Q: Let's start with the sequences. The target is an HPt domain-containing protein from bacteria, possibly one domain of a longer chain: MVEEWMAGNGPRYQFDPAALERNLSGFDDAARRAMLDDLVDELRDRAEAITVAAGAGDREALALEAYALRSCAAICGARALIDLAESLGDKGGSRPGRPQELAKVARARVAETVRALELWRSGETERRPEEEC
The binder is a 73-residue minibinder, and its starting sequence is: SEERRRELKAREMELFEQILDVVEEMNEIVEQIEAVAPEESPGLRRQLAERLAELASYMEQYMEVHRALKALQ

Predicted structure:
Amino acid sequence: MVEEWMAGNGPRYQFDPAALERNLSGFDDAARRAMLDDLVDELRDRAEAITVAAGAGDREALALEAYALRSCAAICGARALIDLAESLGDKGGSRPGRPQELAKVARARVAETVRALELWRSGETERRPEEEC
Amino acid sequence: SEERRRELKAREMELFEQILDVVEEMNEIVEQIEAVAPEESPGLRRQLAERLAELASYMEQYMEVHRALKALQ
Repeated sequence: MVEEWMAGNGPRYQFDPAALERNLSGFDDAARRAMLDDLVDELRDRAEAITVAAGAGDREALALEAYALRSCAAICGARALIDLAESLGDKGGSRPGRPQELAKVARARVAETVRALELWRSGETERRPEEEC
Repeated sequence: SEERRRELKAREMELFEQILDVVEEMNEIVEQIEAVAPEESPGLRRQLAERLAELASYMEQYMEVHRALKALQ
């Protein structure tokens, strides 16, 4: 009987605030807010496109959309999404049903990252220059 | 057209690759800064600033491509 919990226990970063702040540091507040809006839209669009490609069995579209997800995740330091996107882009290792299962996980993880980004930008932490998130 | 969409997607993929490369280099630089004494990090901080400038340029270009692709939908 397999254990209920078998995954690696590395930190599950929905996103990395320090990395995101660094990556956005070249923009003023208005540009930063616009970039975050676009990033959230892009994350959602990639999750939806991944779902469609997986359901259609379109492996080339899936790899393209997974690569796009990986780049967006890298901007915000979302390690869990980066790793998931790499799994989705694996050309030779997919078993029947696995792309659809990973697409469901991608939708859930993207929703978690988007929610975390929205809470972070709501401004409750912006007045305190804290060392940790 | 489908041809314009294909060209924009190709440009988008090129920008994604550039962004990934720069972010990965920046992560390595940040780790190196944390691993050395503060007196040894000024060169690393200059490299980081250079990578940050490149990243900002790539992100602006990516957002232009993103908007162009959305306009074709």
Where do the two meet?

A: Two binder helices lie against the target. HPt domains typically relay phosphoryl groups in bacterial signalling. The binder's helix 1 runs along target Y67, R70, S71, A74 and I75, with L20 packed on the first three of these and E24 in a salt bridge with R70. Helix 2 covers R22, N23, F27 and M35 through L52, L55, A56, M59 and E60. Its far end, with Y62, H66 and K70, meets an acidic patch: D38, D41, E42 and D45. Every interface here is a computer model, and every effect on binding is a prediction scored from such models, not a measurement.

Q: What is the expected binding outcome of L20R with K70H? One residue is in the middle of helix 1, the other near the end of helix 2.

A: Probably diminished binding, by a wide margin, so the starting design remains the running best. L20 packs on target Y67, R70 and S71, while K70 pairs with D45. The variant gives no reliable pose, so its new contacts can't be read. A likely reason is that R20 puts a positive charge beside the target's own R70, though K70H may contribute too.

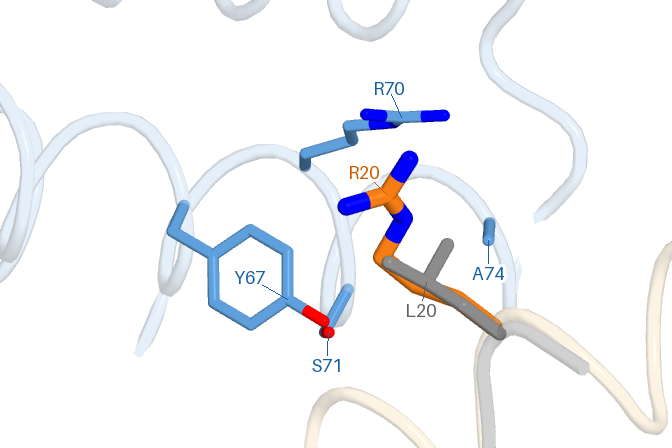
The L20R substitution laid onto the earlier design's pose, near target Y67, R70, S71 and A74, with the old side chain gray, the new one orange and the target blue. Dashes in these pictures mark polar contacts in a single prediction; the description keeps to bonds found in a majority of the models.

Q: Imagine a version that differs from the running best only by E17K and Y62H. How would its affinity for the target compare?

A: Predicted: much higher affinity than the reference, so this pair is carried forward. K17 packs on target Y67 just as E17 did. H62 still packs on E42 but gives up Y62's H-bond to it, and the unchanged E60 now reaches M35. These contacts don't explain so large a gain, and the trial can't say which substitution matters more.

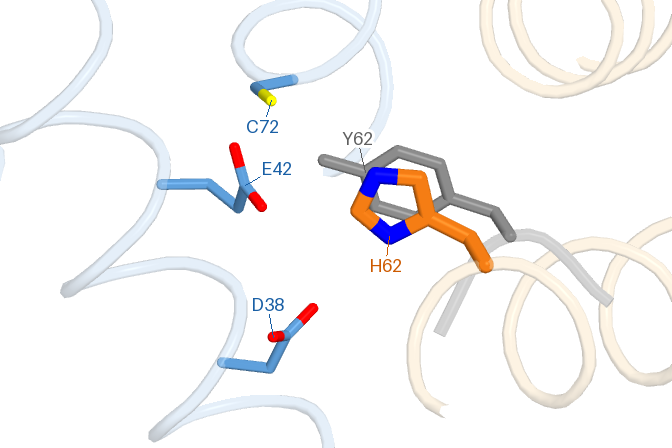
The Y62H substitution, with target D38, E42 and C72.

Q: Is binding gained or reduced with L20V and L52F together? L52 is the helix 2 residue that packs on target R22.

A: Reduced, and by a lot, in the prediction; the running best stays. V20 touches the same three residues as L20: Y67, R70 and S71. F52 leaves R22 for N23, and F16 loses its contact with C72. The smaller V20 may fill its site less well, and the bulkier F52 may fit poorly, but the pair doesn't separate the two.

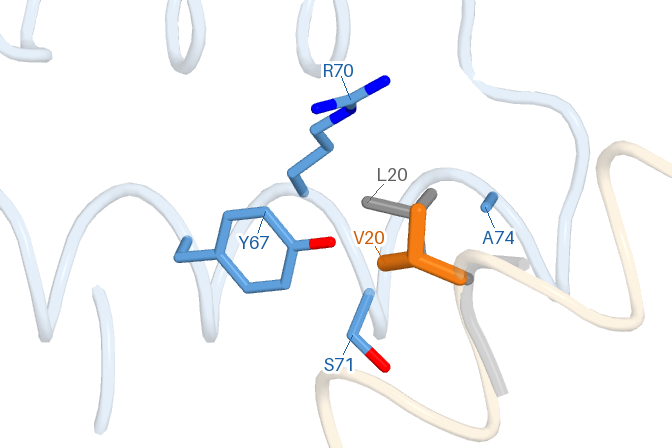
The L20V substitution, with target Y67, R70, S71 and A74.

Q: What is the expected binding outcome of L55Y with M59V, two neighbours on helix 2?

A: Probably much diminished binding, so the running best is kept. Before the change, L55 packs on target N23, and M59 packs on F27, M35 and I75. Afterwards no trustworthy pose emerges. One plausible factor is that V59 is shorter than M59 and less able to reach all three of its partners; the part played by Y55 stays open.

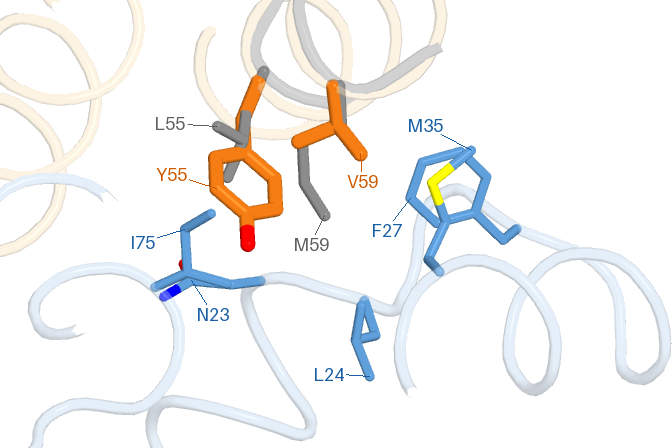
The M59V and L55Y substitutions laid onto the earlier design's pose, with target N23, L24, F27, M35 and I75.

Q: Imagine a version that differs from the running best only by H62F and H66R, both facing the acidic patch. How would its affinity compare?

A: Predicted: comparable affinity, roughly unchanged, so the running best stays. F62 keeps the packing on target E42. H66 had an H-bond to E42; R66 instead forms salt bridges with E42 and D45 and packs along D38 and D41. That suits a positive side chain among acids. Elsewhere F16 trades C72 for Y67 and E60 loses M35, which may offset the benefit.

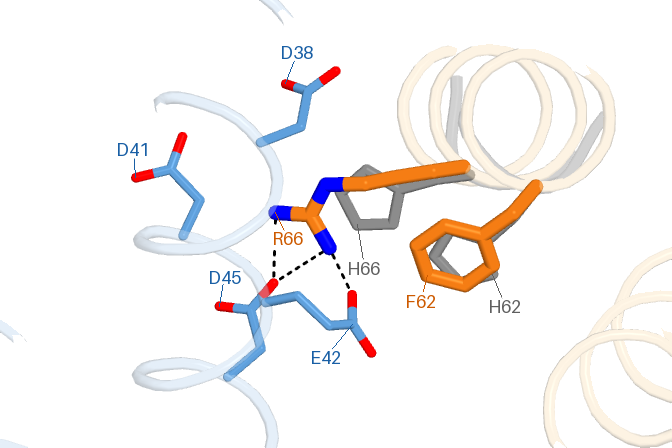
The H66R and H62F substitutions, with target D38, D41, E42 and D45.

Q: Is binding gained or reduced with F16R and K17Y, side by side on helix 1?

A: Neither; it's predicted to be about unchanged, and the running best stays. R16 keeps F16's packing on target A68, S71 and C72 and the backbone H-bond to S71. It adds a salt bridge with E42, but also sits near R46, a like charge. Y17 packs on Y67 as K17 did. E12 gains a salt bridge with R46, while H62 loses its packing on E42 and H66 its H-bond there. Gains and losses plausibly cancel.

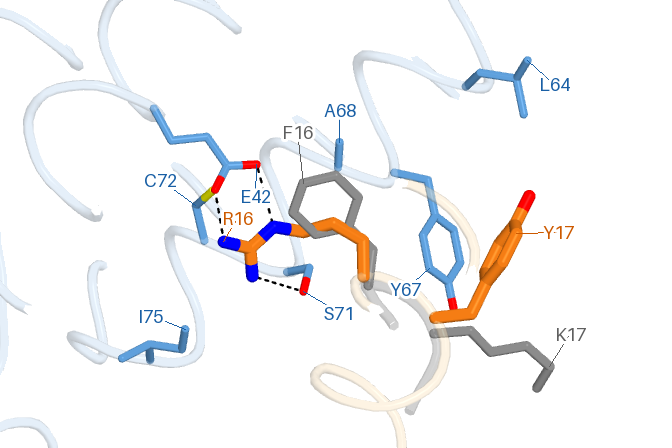
The F16R and K17Y substitutions, with target E42, L64, Y67, A68, S71, C72 and I75.

Q: What is the expected binding outcome of L48F with L52F, one helical turn apart on helix 2?

A: Probably much diminished binding; the running best is unchanged. L48 hardly meets target R22, whereas F48 packs on it. F52 gives up R22 for N23, S25 and G26, and M59 loses I75. More contact, then, doesn't mean a better prediction. Two large rings may crowd this edge of the site, and F52 has now appeared in two strongly losing pairs.

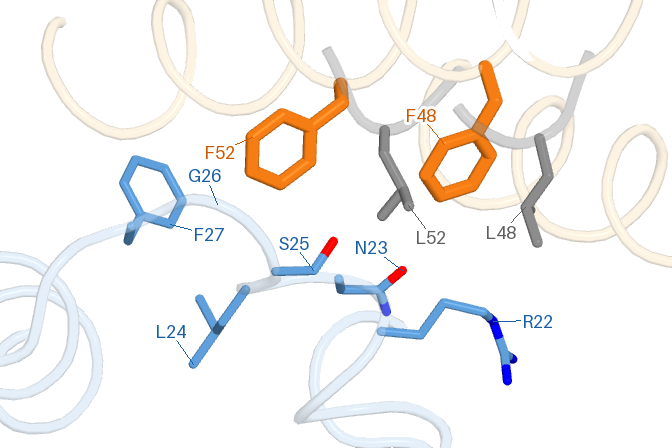
The L52F and L48F substitutions, with target R22, N23, L24, S25, G26 and F27.

Q: Imagine a version that differs from the running best only by M59V and E60T. How would its affinity compare?

A: Predicted: lower affinity than the reference, a plain loss rather than a drastic one, so the running best stays. V59 keeps target I75 but drops F27 and M35, and T60 has only slight contact with those same two residues. Both new side chains are shorter, which probably thins the packing there. New contacts elsewhere, including an E12 salt bridge with R46, don't make up for it.

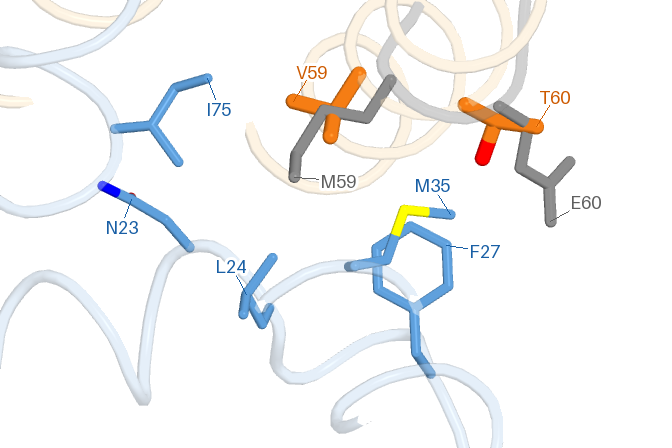
The M59V and E60T substitutions, with target N23, L24, F27, M35 and I75.

Q: Is binding gained or reduced with M13Y and L20E, both on helix 1?

A: Reduced, by a large predicted margin; the running best stays. Y13 packs on target L64, as M13 did, and adds Y67. E20 gains an H-bond to Y67 and a salt bridge with R70, but loses S71, and E24 loses its own salt bridge with R70. The charge pairing has largely moved from one residue to another, and placing a charge where L20 packed probably costs more than it returns.

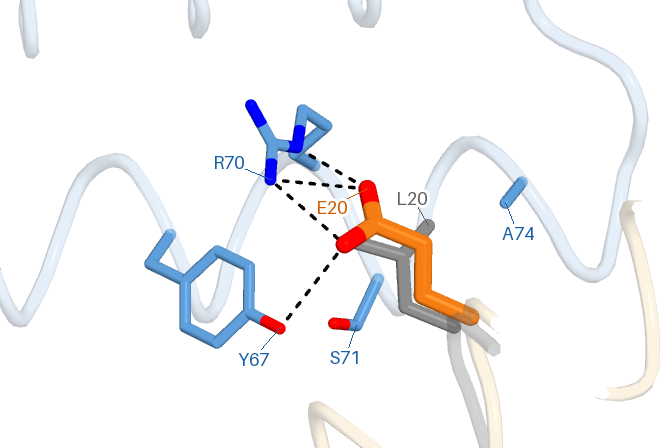
The L20E substitution, with target Y67, R70, S71 and A74.

Q: What is the expected binding outcome of L20H with M26Q, the latter further along helix 1?

A: Probably diminished binding, plainly though not severely, so the running best is kept. H20 holds on to target Y67 and R70 and adds an H-bond to R70, but loses S71. Q26 makes an H-bond to N23, where M26 had only slight contact with R22 and N23. Two new H-bonds don't rescue the pair, perhaps because polar H20 replaces greasy packing.

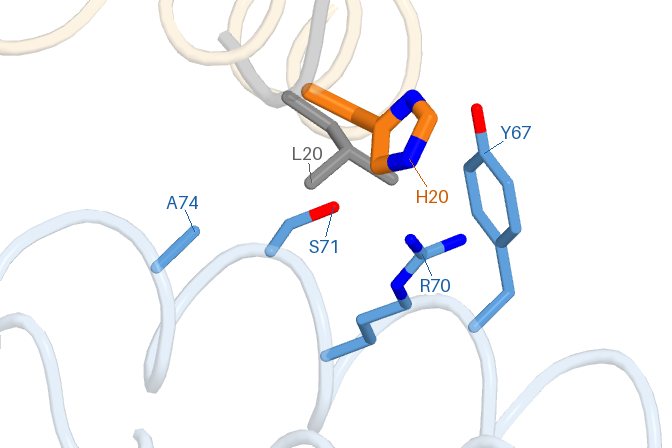
The L20H substitution, with target Y67, R70, S71 and A74.

Q: Imagine a version that differs from the running best only by L20I and L55K. How would its affinity compare?

A: Predicted: much lower affinity than the reference; the running best stays. I20 packs on target S71 and I75 and leaves Y67 and R70. K55 still packs on N23 and adds an H-bond to its backbone. The binder also settles into a different pose, so these contacts can't be compared one for one, and they leave the cause unsettled.

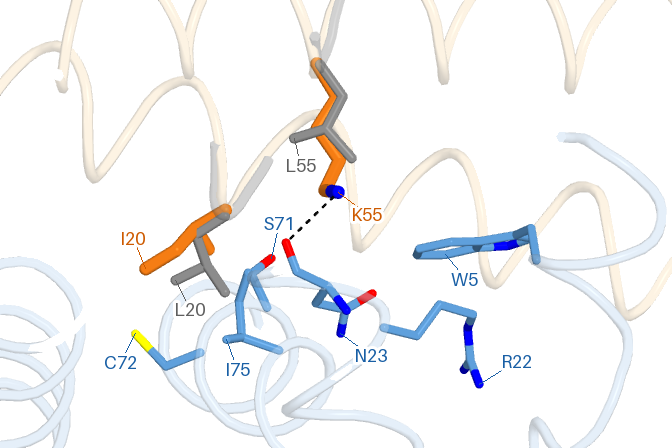
The L20I and L55K substitutions, with the old binder laid onto the new pose, near target W5, R22, N23, S71, C72 and I75.

Q: Is binding gained or reduced with L55M and A56E, adjacent on helix 2?

A: Reduced, and strongly, in the prediction, so the running best stays. M55 has only faint contact with target N23 and I75, where L55 packed on N23. E56 packs on G26 and F27, where A56 met F27 alone, and L52 loses R22. A large charged residue in place of small A56 may push the helix off its neighbours, though L55M could share the blame.

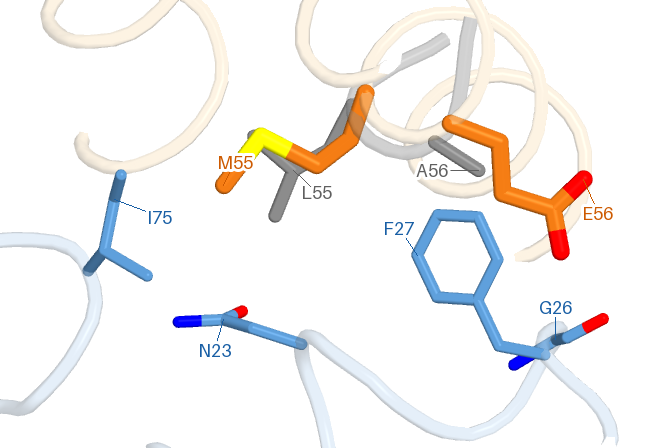
The A56E and L55M substitutions, with target N23, G26, F27 and I75.

Q: What is the expected binding outcome of E24Q with L55F?

A: Probably unchanged binding, and the running best stays. Q24 is neutral, so the salt bridge with target R70 goes, leaving slight contact. F55 keeps N23 and adds I75, while E60 loses both F27 and M35. The wider reach of F55 may compensate for what is lost, but the pair can't prove it.

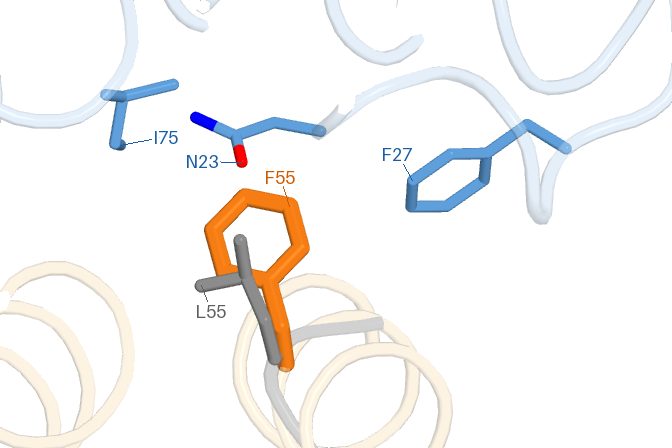
The L55F substitution, with target N23, F27 and I75.

Q: Imagine a version that differs from the running best only by L52Y and E60D. How would its affinity compare?

A: Predicted: much lower affinity than the reference, so the running best stays. Y52 still packs on target R22, yet V30 loses its own packing there. D60, one carbon shorter than E60, has only marginal contact with F27 and M35. The bulk of Y52 and the short reach of D60 are both reasonable suspects.

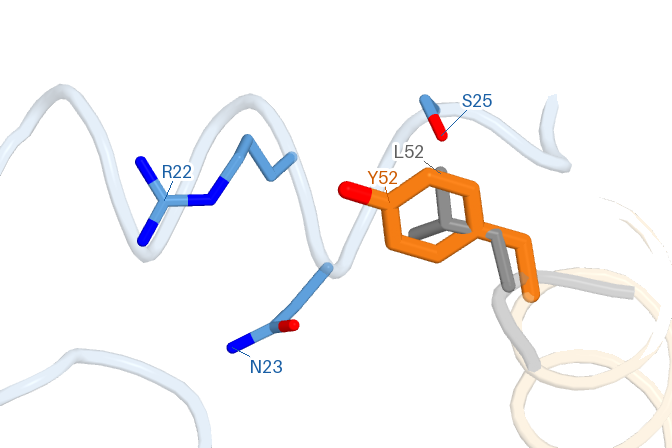
The L52Y substitution, with target R22, N23 and S25.

Q: Is binding gained or reduced with M13K and E60D?

A: Reduced, by a wide predicted margin; the running best stays. M13 packs on target L64, and E60 on F27 and M35. The variant yields no dependable pose, so what replaces those contacts is unknown. Putting a charged K beside greasy L64 is a plausible problem, but D60 is present as well.

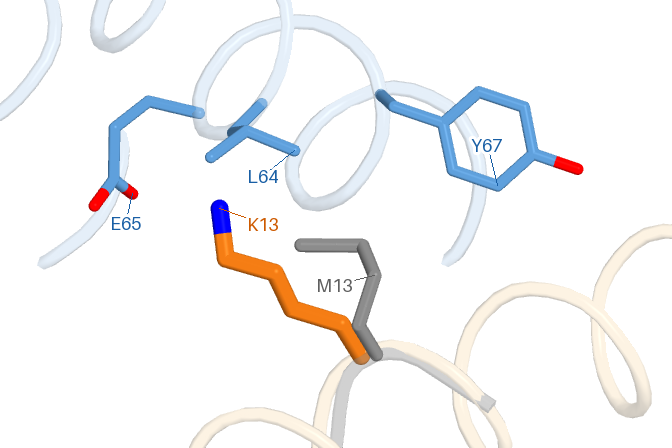
The M13K substitution laid onto the earlier design's pose, with target L64, E65 and Y67.

Q: What is the expected binding outcome of F16D with H66R?

A: Probably improved binding, a plain gain, so this pair becomes the running best. D16 packs on target Y67, A68 and S71 and has an H-bond to S71, but loses C72 and sits near E42, a like charge. R66 replaces H66's H-bond to E42 with salt bridges to D38, D41 and D45, despite R46 nearby. E12 also pairs with R46, while M13 loses L64 and H62 loses E42. R66's positive charge among acids is the likeliest help, though the pair doesn't isolate it.

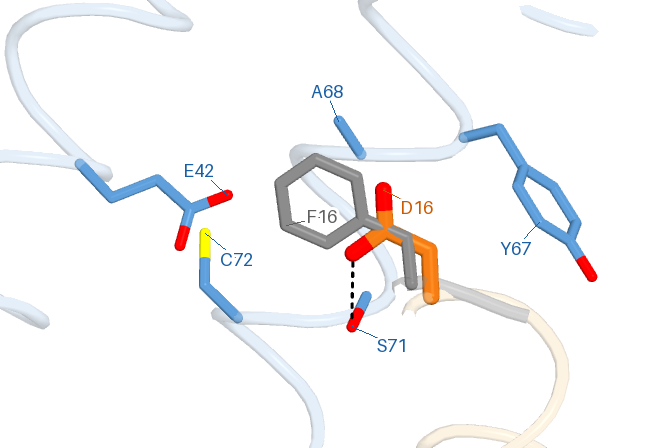
The F16D substitution, with target E42, Y67, A68, S71 and C72.

Q: Imagine a version that differs from the running best only by E24W and L52D. How would its affinity compare?

A: Predicted: comparable affinity, roughly unchanged, so the running best stays. In the current model neither E24 nor W24 holds a steady contact with the target. D52 gives up L52's packing on R22 for H-bonds to S25 and to the backbone of G26, and D16 loses A68. The new polar contacts may balance the lost packing.

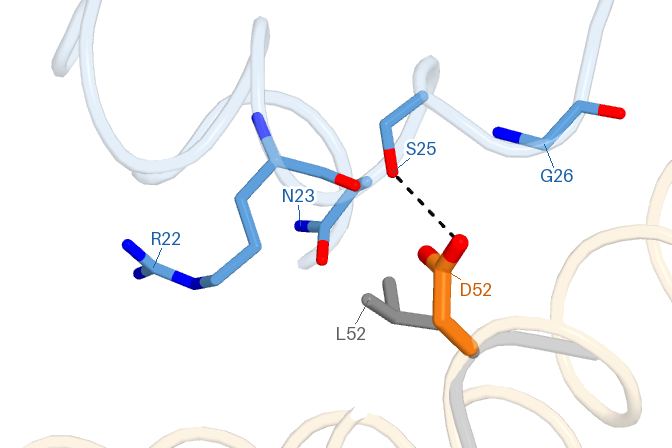
The L52D substitution, with target R22, N23, S25 and G26.

Q: Which design stands best overall, and how does it differ from the start?

A: It is the one carrying E17K, Y62H, F16D and H66R, and it is predicted to bind far better than the starting design. Its sequence is: SEERRRELKAREMELDKQILDVVEEMNEIVEQIEAVAPEESPGLRRQLAERLAELASYMEQHMEVRRALKALQ

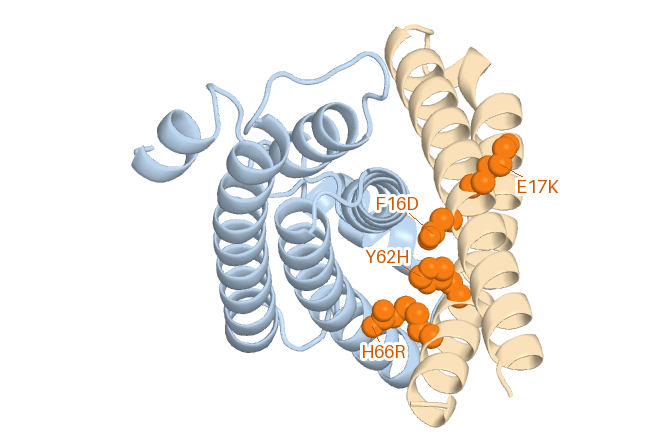
The whole final complex, target pale blue and binder pale orange, with the side chains that differ from the start shown as orange spheres.

Q: What does this target want from a binder?

A: The predictions favor a greasy core with positive charge at one end. On helix 1, L20 is the residue to keep: R, V, E, H and I all appear in losing pairs, even when they keep contacts or add polar ones. M13 also looks worth keeping, since Y and K both sit in losing pairs. Positions 16 and 17 are more forgiving: F16R with K17Y changes little, while D16 and K17 each arrive in a winning pair.

On helix 2, M59 suits the surface formed by F27, M35 and I75, and V59 loses in both its trials. E60 is best left alone, as T and D appear only in losing pairs. A56 is best kept small, on the evidence of one pair. Position 52 favors L and may accept D, but F and Y accompany large losses every time. Position 55 favors L and may accept F, while Y, K and M fall in strongly losing pairs.

Facing D38, D41, E42 and D45, the predictions favor positive side chains. R66 forms salt bridges there in both its trials, one neutral and one improved, and K70 pairs with the same patch; its only replacement, H, sits in a failing pair. E24 seems replaceable by Q or W.

What to avoid is charge or lost bulk at position 20, aromatic rings at 52, and trust in contact gains alone. Because every trial changes two residues, each of these lessons is a lean, not a proof.